# Fitting a nanobody to an iron-sulfur cluster assembly protein

A phenylalanine sits on a strand of this iron-sulfur cluster assembly protein, in a site that mixes hydrophobic side chains with lysines and cysteine-bearing loops.

Target sequence: MLRLTRRQQFGYHKNVIDHYEQPRNVGSLEKDDPNVGTGLVGAPACGDVMKLQIKVDELSGRITDVKFKTFGCGSAIASSSLATELIKGQRLDDAVKIKNTDIARELSLPPVKLHCSMLAEDAIRTAVEDYRRKKATSCCQPDTINK

Starting nanobody: QVQLQESGGGLVQPGSSLRLSCAASGFDFDDYPMHWVRQAPGKGPEWVSIILEDDDLTNYATSVKGRFSISRDNPSKTLYLQMNSLRPEDSAVYYCARLDDDSGVFSKDHVDFAYRGQGTQVTVSS

Co-folded model of the target and the binder:
């Protein structure tokens, strides 16, 4: 369980503290499931990484399950956690419209921390692209989509 | 207990290639994402690459993307880093690394790479 000290908490918006200490949708999905899209992204300058997995209902086109794992700072963890809540239940087309600025606004991130929310936006896009590539090549070997 | 042993470093010219190896023992290697990190003299540690435990998904620092390739062989408990088109700025001690816990969320404010080997020196010099 992640815990911020009392002093650390004074500098964070309450939504950051909530998502940092109680991250939502932590875990993994079966990557070989044809209805699971996987996005692995990183922020090279700071070493933050996130793996985001979405399960999509083929009939409705909606995201029915979301799991993530991450290594990052407090703002990146909170951004990733919030992002999973925002896309759960959404159609793929709506999920890719979510921007880092929407995440940053919800968490009230200061300007120097805006880059922390970009990892979550990139993860969503990458996971959706992975799912779509799987569906576009379901009759063929998908050996050009490994990243 | 947990042991990681890096090898394959050396002194090479710019533009050369090297392949680093990391032999792992004392834990269930197949169950963990693995990392490469490097540290140049007088600089802090720099994350280089990650590979997931069982799906070949990889990511790289921007400084090495397109030149380096991480891979793993789970049967032999071995992690690799293929380094192509080496530059003087790639000179560093390279460590393979594993995180301490598998909880799924790690704060870099309070968590470091708890397990890494002795390192292998890579020197790229003209």
């Amino acid at each position: 369980m992640l815990r911020l000290t009392r002093r650390q908490q004074f500098g964070y918006h309450k939504n950051v503290i909530d998502h940092y200490e109680q991250p939502r949708n932590v875990g993994s999905l079966e990557k070989d499931d044809p209805n699971v899209g996987t996005g692995l992204v990183g922020a090279p300058a700071c070493g933050d990484v996130m793996k985001l997995q979405i399960k999509v209902d083929e009939l409705s086109g909606r995201i029915t399950d979301v799991k993530f794992k991450t290594f990052g700072c407090g703002s990146a963890i909170a951004s990733s956690s919030l992002a999973t809540e925002l896309i759960k239940g959404q159609r793929l087309d709506d999920a890719v419209k979510i921007k880092n600025t929407d995440i940053a606004r919800e968490l009230s991130l200061p300007p120097v921390k805006l880059h922390c929310s970009m990892l979550a936006e990139d993860a969503i896009r990458t996971a959706v692209e992975d799912y779509r590539r799987k569906k576009a090549t379901s009759c063929c070997q998908p050996d050009t989509i490994n990243k | 207990q947990v042991q990681l042993q890096e090898s394959g470093g050396g002194l090479v010219q710019p533009g050369s290639s090297l392949r680093l190896s990391c032999a792992a023992s004392g834990f269930d290697f197949d169950d963990y994402p693995m990392h490469w990190v490097r540290q140049a003299p007088g600089k802090g540690p720099e994350w280089v690459s990650i590979i997931l435990e069982d799906d070949d998904l990889t990511n790289y620092a921007t400084s090495v993307k397109g030149r380096f390739s991480i891979s793993r062989d789970n049967p032999s408990k071995t992690l690799y880093l293929q380094m192509n088109s080496l530059r003087p700025e790639d000179s560093a001690v390279y460590y393979c690394a594993r995180l301490d816990d598998d909880s799924g969320v790690f704060s870099k404010d309070h968590v470091d790479f708890a397990y890494r080997g002795q390192g292998t020196q890579v020197t790229v010099s003209s």

At the start, the nanobody's CDR3 loop paired with the target's backbone at Thr70 and Gly72, on either side of that phenylalanine, Phe71. CDR2 covered target Leu40 and Val49. Numbering is sequential along each chain and follows no antibody scheme.

Each trial mutated the best design so far, called the working design. All structures and effects came from computation, not from experiment.

## 1. F106H

F106H yielded a binder predicted to grip the target more firmly than the starting design. In CDR3, His106 kept the backbone hydrogen bonds to target Thr70 and Gly72 but gave up the old ring's packing against Phe71. The contacts did not explain the gain. The mutation was kept.

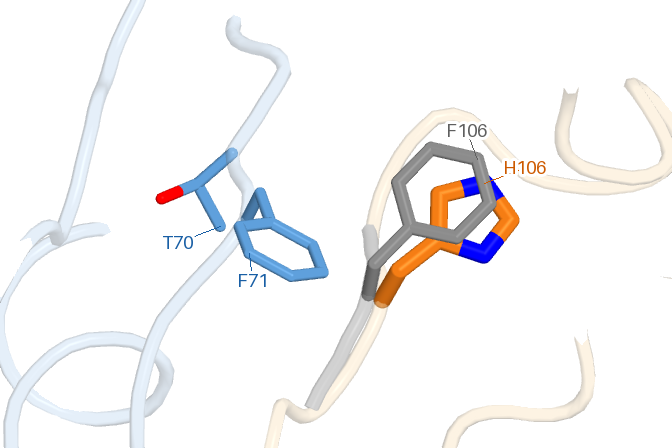
F106H beside target Thr70 and Phe71, with the old side chain gray, the new one orange and target residues blue. These views use one predicted model apiece and draw its polar contacts as dashes; the text counts only contacts that most of the models share.

## 2. I50W + D109N + D112F

On this prediction, I50W + D109N + D112F made binding far weaker, and no reliable pose emerged. CDR2's Ile50 had rested against target Val49 and Phe71, while both CDR3 aspartates only grazed the target. A bulky tryptophan may have crowded that patch, though it was not tested alone. The set was dropped.

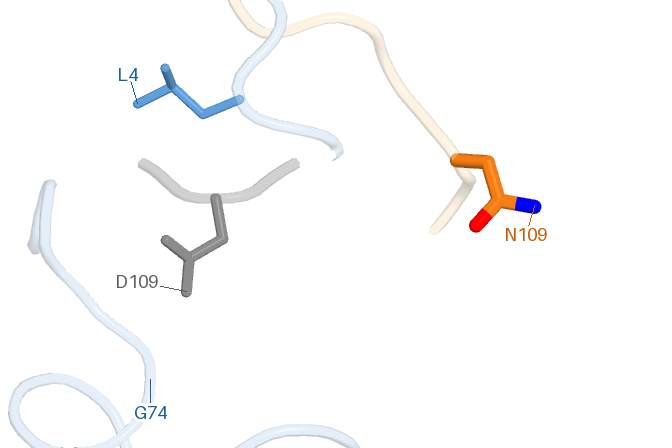
D109N near target Leu4 and Gly74, with the variant laid onto the earlier pose.

## 3. L52M

Against the target, the L52M variant was predicted to perform worse than the working design. In CDR2, leucine's faint contacts with target Leu40 and Val49 became equally faint ones with Val49, Lys51 and Lys69. Binder Asn59 and His106 gained packing, so the decline had no obvious cause. Leucine stayed.

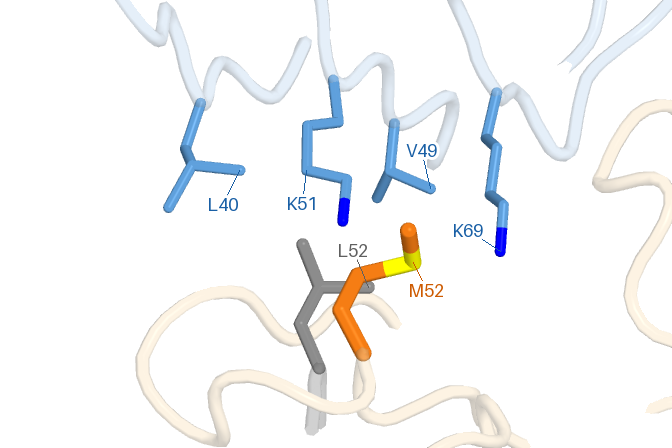
L52M among target Leu40, Val49, Lys51 and Lys69.

## 4. P33A + L52M + E53D

With P33A + L52M + E53D, the modelled complex seemed more tightly bound. This time binder Met52 packed against target Val49 and Lys69. Next door, Asp53 formed salt bridges with target Lys51 and Lys69, where glutamate had engaged only Lys51. CDR1 position 33 made no lasting contact either way. Since L52M alone had hurt, its companions probably improved its fit or outweighed its cost. All three were carried forward.

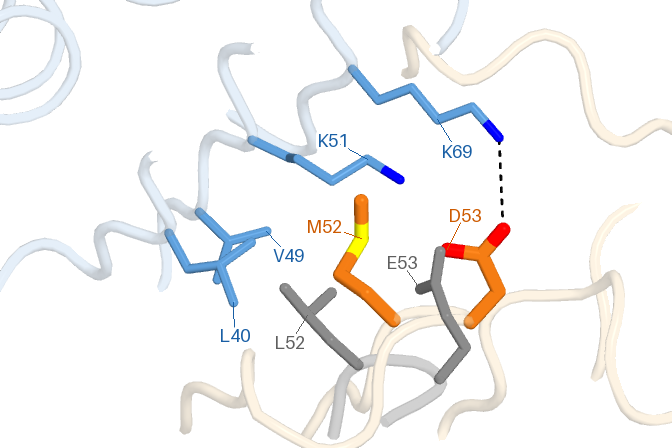
L52M and E53D with target Leu40, Val49, Lys51 and Lys69.

## 5. I50L + S107L

Predicted binding after I50L + S107L was much weaker. Binder Leu50 still touched target Val49 and Phe71, but CDR3 position 107 left target Tyr20 for Cys73 and Ile77. The pose shifted, and binder Asp53 lost its bridge to target Lys51. Leucine may have been too large for serine's place, although either mutation could have contributed. Neither was kept.

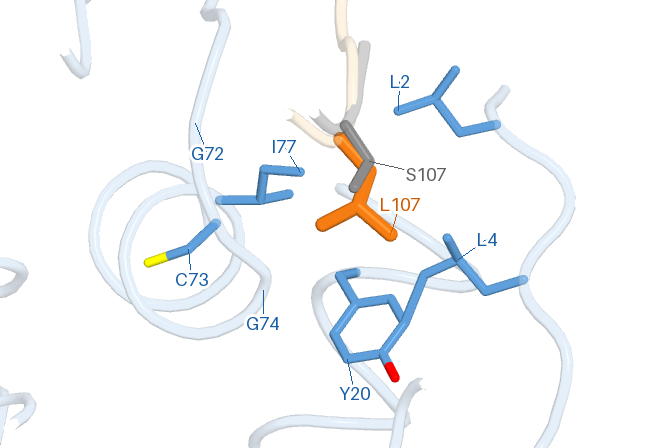
S107L amid target residues including Tyr20, Cys73 and Ile77.

## 6. N59G + D102K + S103G

N59G + D102K + S103G was expected to leave the nanobody far less able to bind. CDR2's Asn59 had hydrogen-bonded to the backbone of target Ala43, Cys46 and Asp48, and glycine had no side chain to do so. In CDR3, position 102 lost a marginal contact with target Lys69, while 103 had no stable contact before or after. The missing amide was a plausible cause, and the set was discarded.

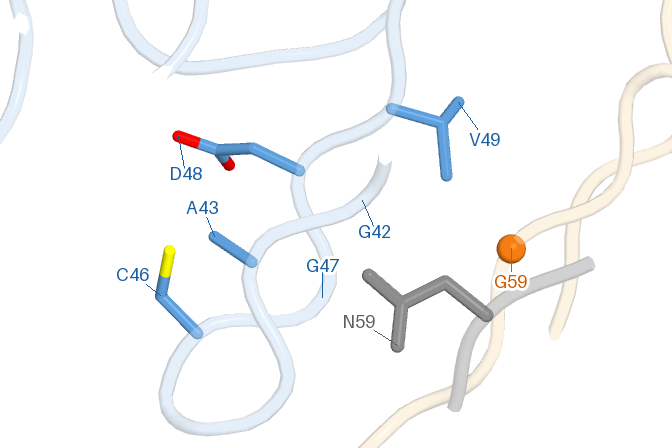
N59G near target Ala43, Cys46, Gly47, Asp48 and Val49.

## 7. D28T + H106D

D28T + H106D yielded a binder predicted to grip far more firmly than the working design. Binder Asp106 retained both backbone bonds and added packing against target Phe71, as did binder Leu99. Position 28 in CDR1 stayed out of steady contact, but nearby Asp31 gained a backbone hydrogen bond to target Lys69. The credit could not be divided, and both mutations joined the working design.

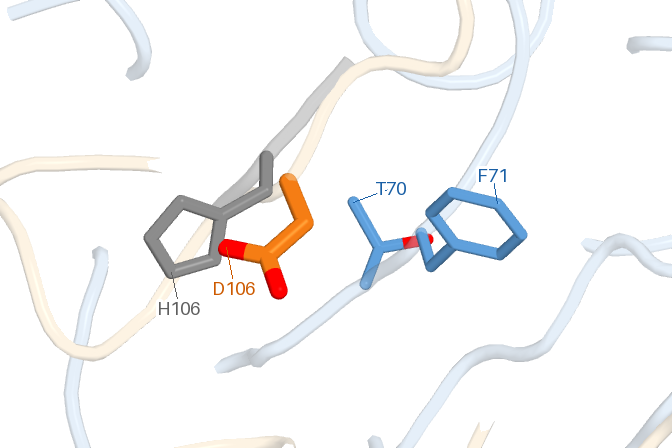
H106D beside target Thr70 and Phe71.

## 8. D102K + D106L

By this prediction, D102K + D106L made binding much weaker. Binder Leu106 reproduced aspartate's contacts, but Lys102 lost the hydrogen bond that Asp102 had been making to the backbone of target Met1. Binder Leu99 also let go of target Phe71. Removing two negative charges and adding a positive one may have suited this lysine-bearing site poorly. Both aspartates stayed.

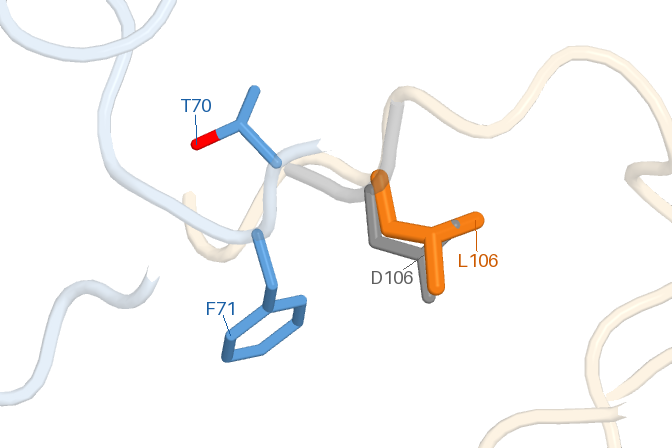
D106L beside target Thr70 and Phe71.

## 9. N59T + D102S

The N59T + D102S variant was computed to perform far worse than the working design. Binder Thr59 still packed against target Val49 but lacked asparagine's hydrogen bonds to Ala43 and Asp48. Binder Ser102 likewise lost target Met1. Both replacements were polar, yet perhaps too short to reach those backbone groups. They were rejected.

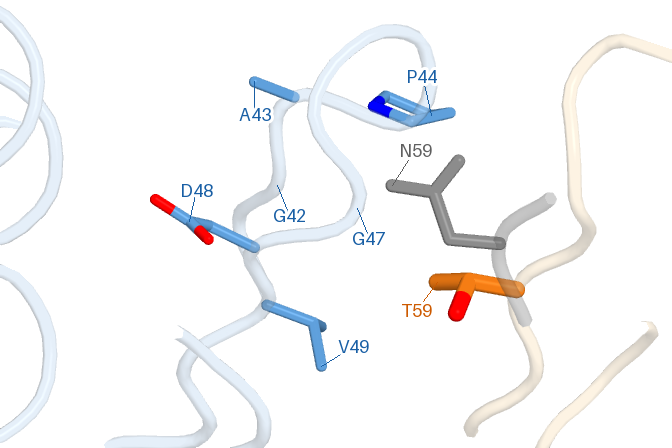
N59T near target Ala43, Gly47, Asp48 and Val49.

## 10. S107N + K108R

With S107N + K108R, the modelled complex seemed about as tightly bound. In CDR3, Asn107 preserved the hydrogen bond to target Tyr20. Arg108 took over lysine's salt bridge to target Asp48 and its contacts with Cys46, Phe71 and Gly72. Similar chemistry apparently did the same job, and the working design remained unchanged.

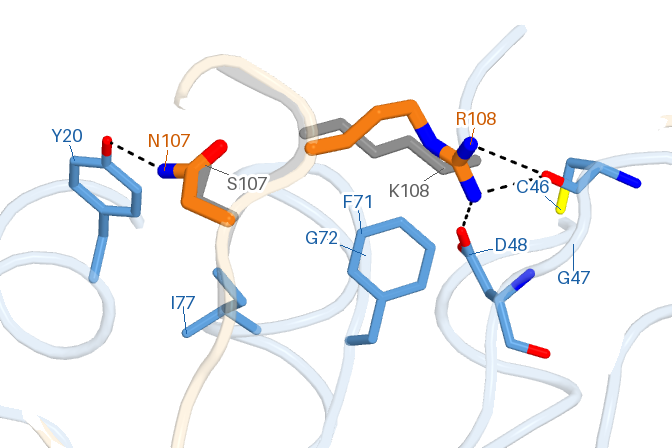
S107N and K108R with target Tyr20, Cys46, Asp48, Phe71 and Ile77.

## 11. G104K

Computed binding after G104K was far weaker. CDR3's Gly104 had paired backbone to backbone with target Thr70, whereas lysine found no lasting contact and the nanobody adopted a different pose. This spot probably depended on glycine's small size or unusual backbone freedom. Glycine was retained.

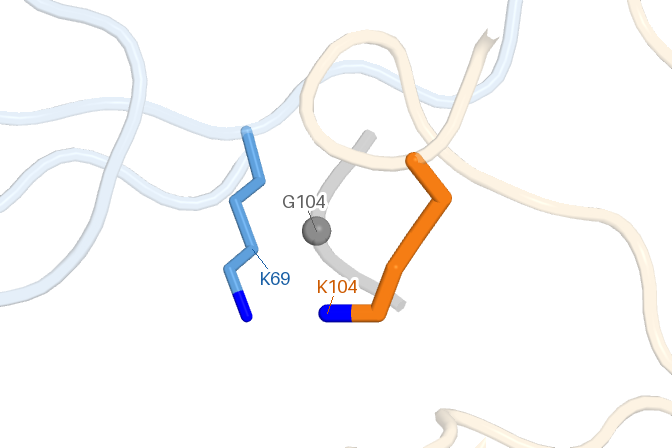
G104K near target Lys69, with the old binder laid onto the new pose.

## 12. L57I

L57I was predicted to leave the nanobody less able to bind. CDR2's Leu57 had spanned target Leu40, Val41 and Val49, but isoleucine reached only Leu40. Salt bridges to target Lys31 and Lys51 also disappeared. Isoleucine branches closer to the backbone, which suggested that shape mattered here as well as hydrophobicity. It was not adopted.

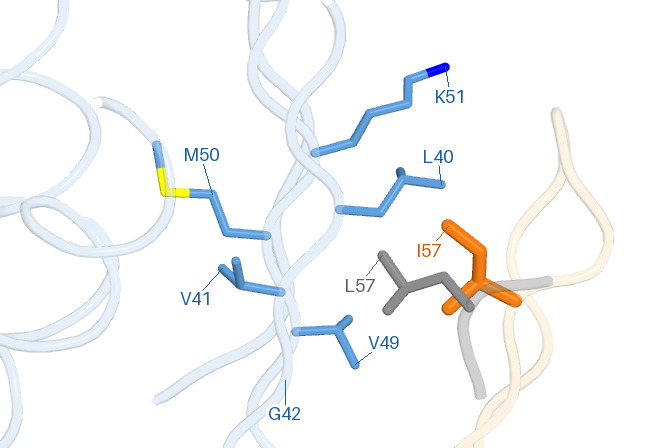
L57I near target Leu40, Val41, Val49 and Lys51.

## 13. V105E + S107T

V105E + S107T yielded a binder expected to grip far less firmly, and it could not be placed on the target with confidence. CDR3's Val105 had nestled among target Leu2, Pro23, Val26, Phe68, Thr70 and Ile77. Burying a charge in that mostly hydrophobic pocket was probably costly, though threonine might also have disturbed the bond to target Tyr20. Both were dropped.

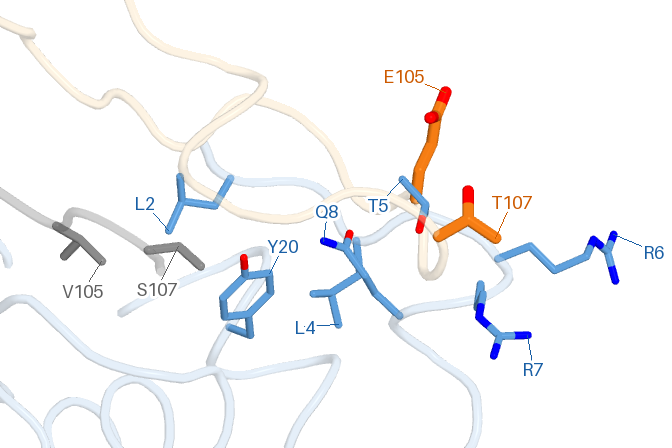
V105E and S107T laid onto the earlier pose, with target Leu2, Leu4, Gln8 and Tyr20.

## 14. T58N + G104T

On this prediction, T58N + G104T greatly weakened binding. CDR2 position 58 lost only a glancing contact with target Val49. Binder Thr104 kept the backbone bond to target Thr70 and added packing against Val26 and Lys69, but binder Asp54 traded target Lys31 and Leu40 for Lys51. Making room for threonine may have unsettled other loops. The pair was set aside.

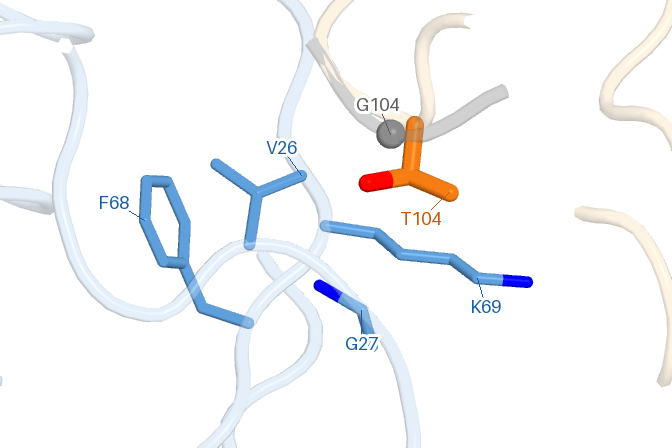
G104T beside target Val26, Gly27, Phe68 and Lys69.

## 15. D54T + G104T + D106R

The D54T + G104T + D106R variant was predicted to fare far worse than the working design. CDR2 position 54 lost its salt bridge to target Lys31 and its packing against Leu40. Binder Thr104 and Arg106 touched the target, but their backbone bonds to its strand were gone. Damage to both loops likely added up, and nothing was kept.

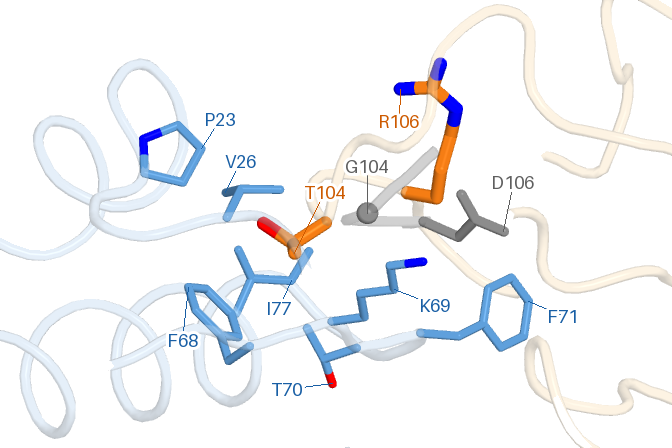
G104T and D106R with target Val26, Lys69, Thr70 and Phe71.

## 16. T58L + V105H + H110F

With T58L + V105H + H110F, the modelled complex seemed much more loosely bound. Binder His105 reached only Pro23 and Ile77 in the target's pocket, perhaps being too large and polar to settle in. Further along CDR3, Phe110 lost histidine's packing against target Leu2 and its hydrogen bond to the Arg3 backbone. Binder position 58 remained peripheral. The set was discarded.

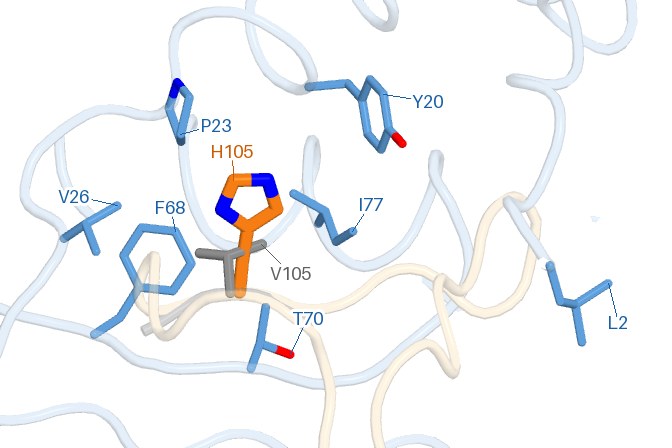
V105H among target Pro23, Val26, Phe68, Thr70 and Ile77.

## What this target wants

The best design came from trial 7 and carried D28T + P33A + L52M + E53D + F106D relative to the start. It was predicted to bind far better than the starting nanobody, with a confidently modelled interface.

Final sequence: QVQLQESGGGLVQPGSSLRLSCAASGFTFDDYAMHWVRQAPGKGPEWVSIIMDDDDLTNYATSVKGRFSISRDNPSKTLYLQMNSLRPEDSAVYYCARLDDDSGVDSKDHVDFAYRGQGTQVTVSS

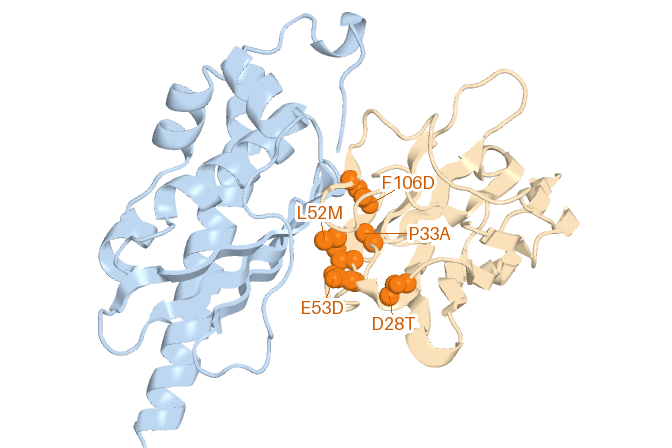
The final complex, with the target pale blue, the binder pale orange and side chains that differ from the start as orange spheres.

The predictions favor a CDR3 that pairs with the backbone of target Thr70 and Gly72. In that loop they prefer glycine at 104, a compact hydrophobic valine at 105 and aspartate at 106. They also favor a small hydrogen-bonding residue at 107 for target Tyr20, and lysine or arginine at 108 for target Asp48.

In CDR2, they favor Ile50 and Leu57 over the hydrophobic patch around target Val49, aspartates at 53 and 54 facing the target's lysines, and Asn59 reaching its backbone. Met52 was favored only alongside Ala33 and Asp53.

The predictions argue against a side chain at binder position 104 and isoleucine at 57. With less certainty, because these mutations came in groups, they also disfavor bulk at 50, charge or bulk at 105, shorter residues at 59, and replacing the aspartates at 54, 102 and 106.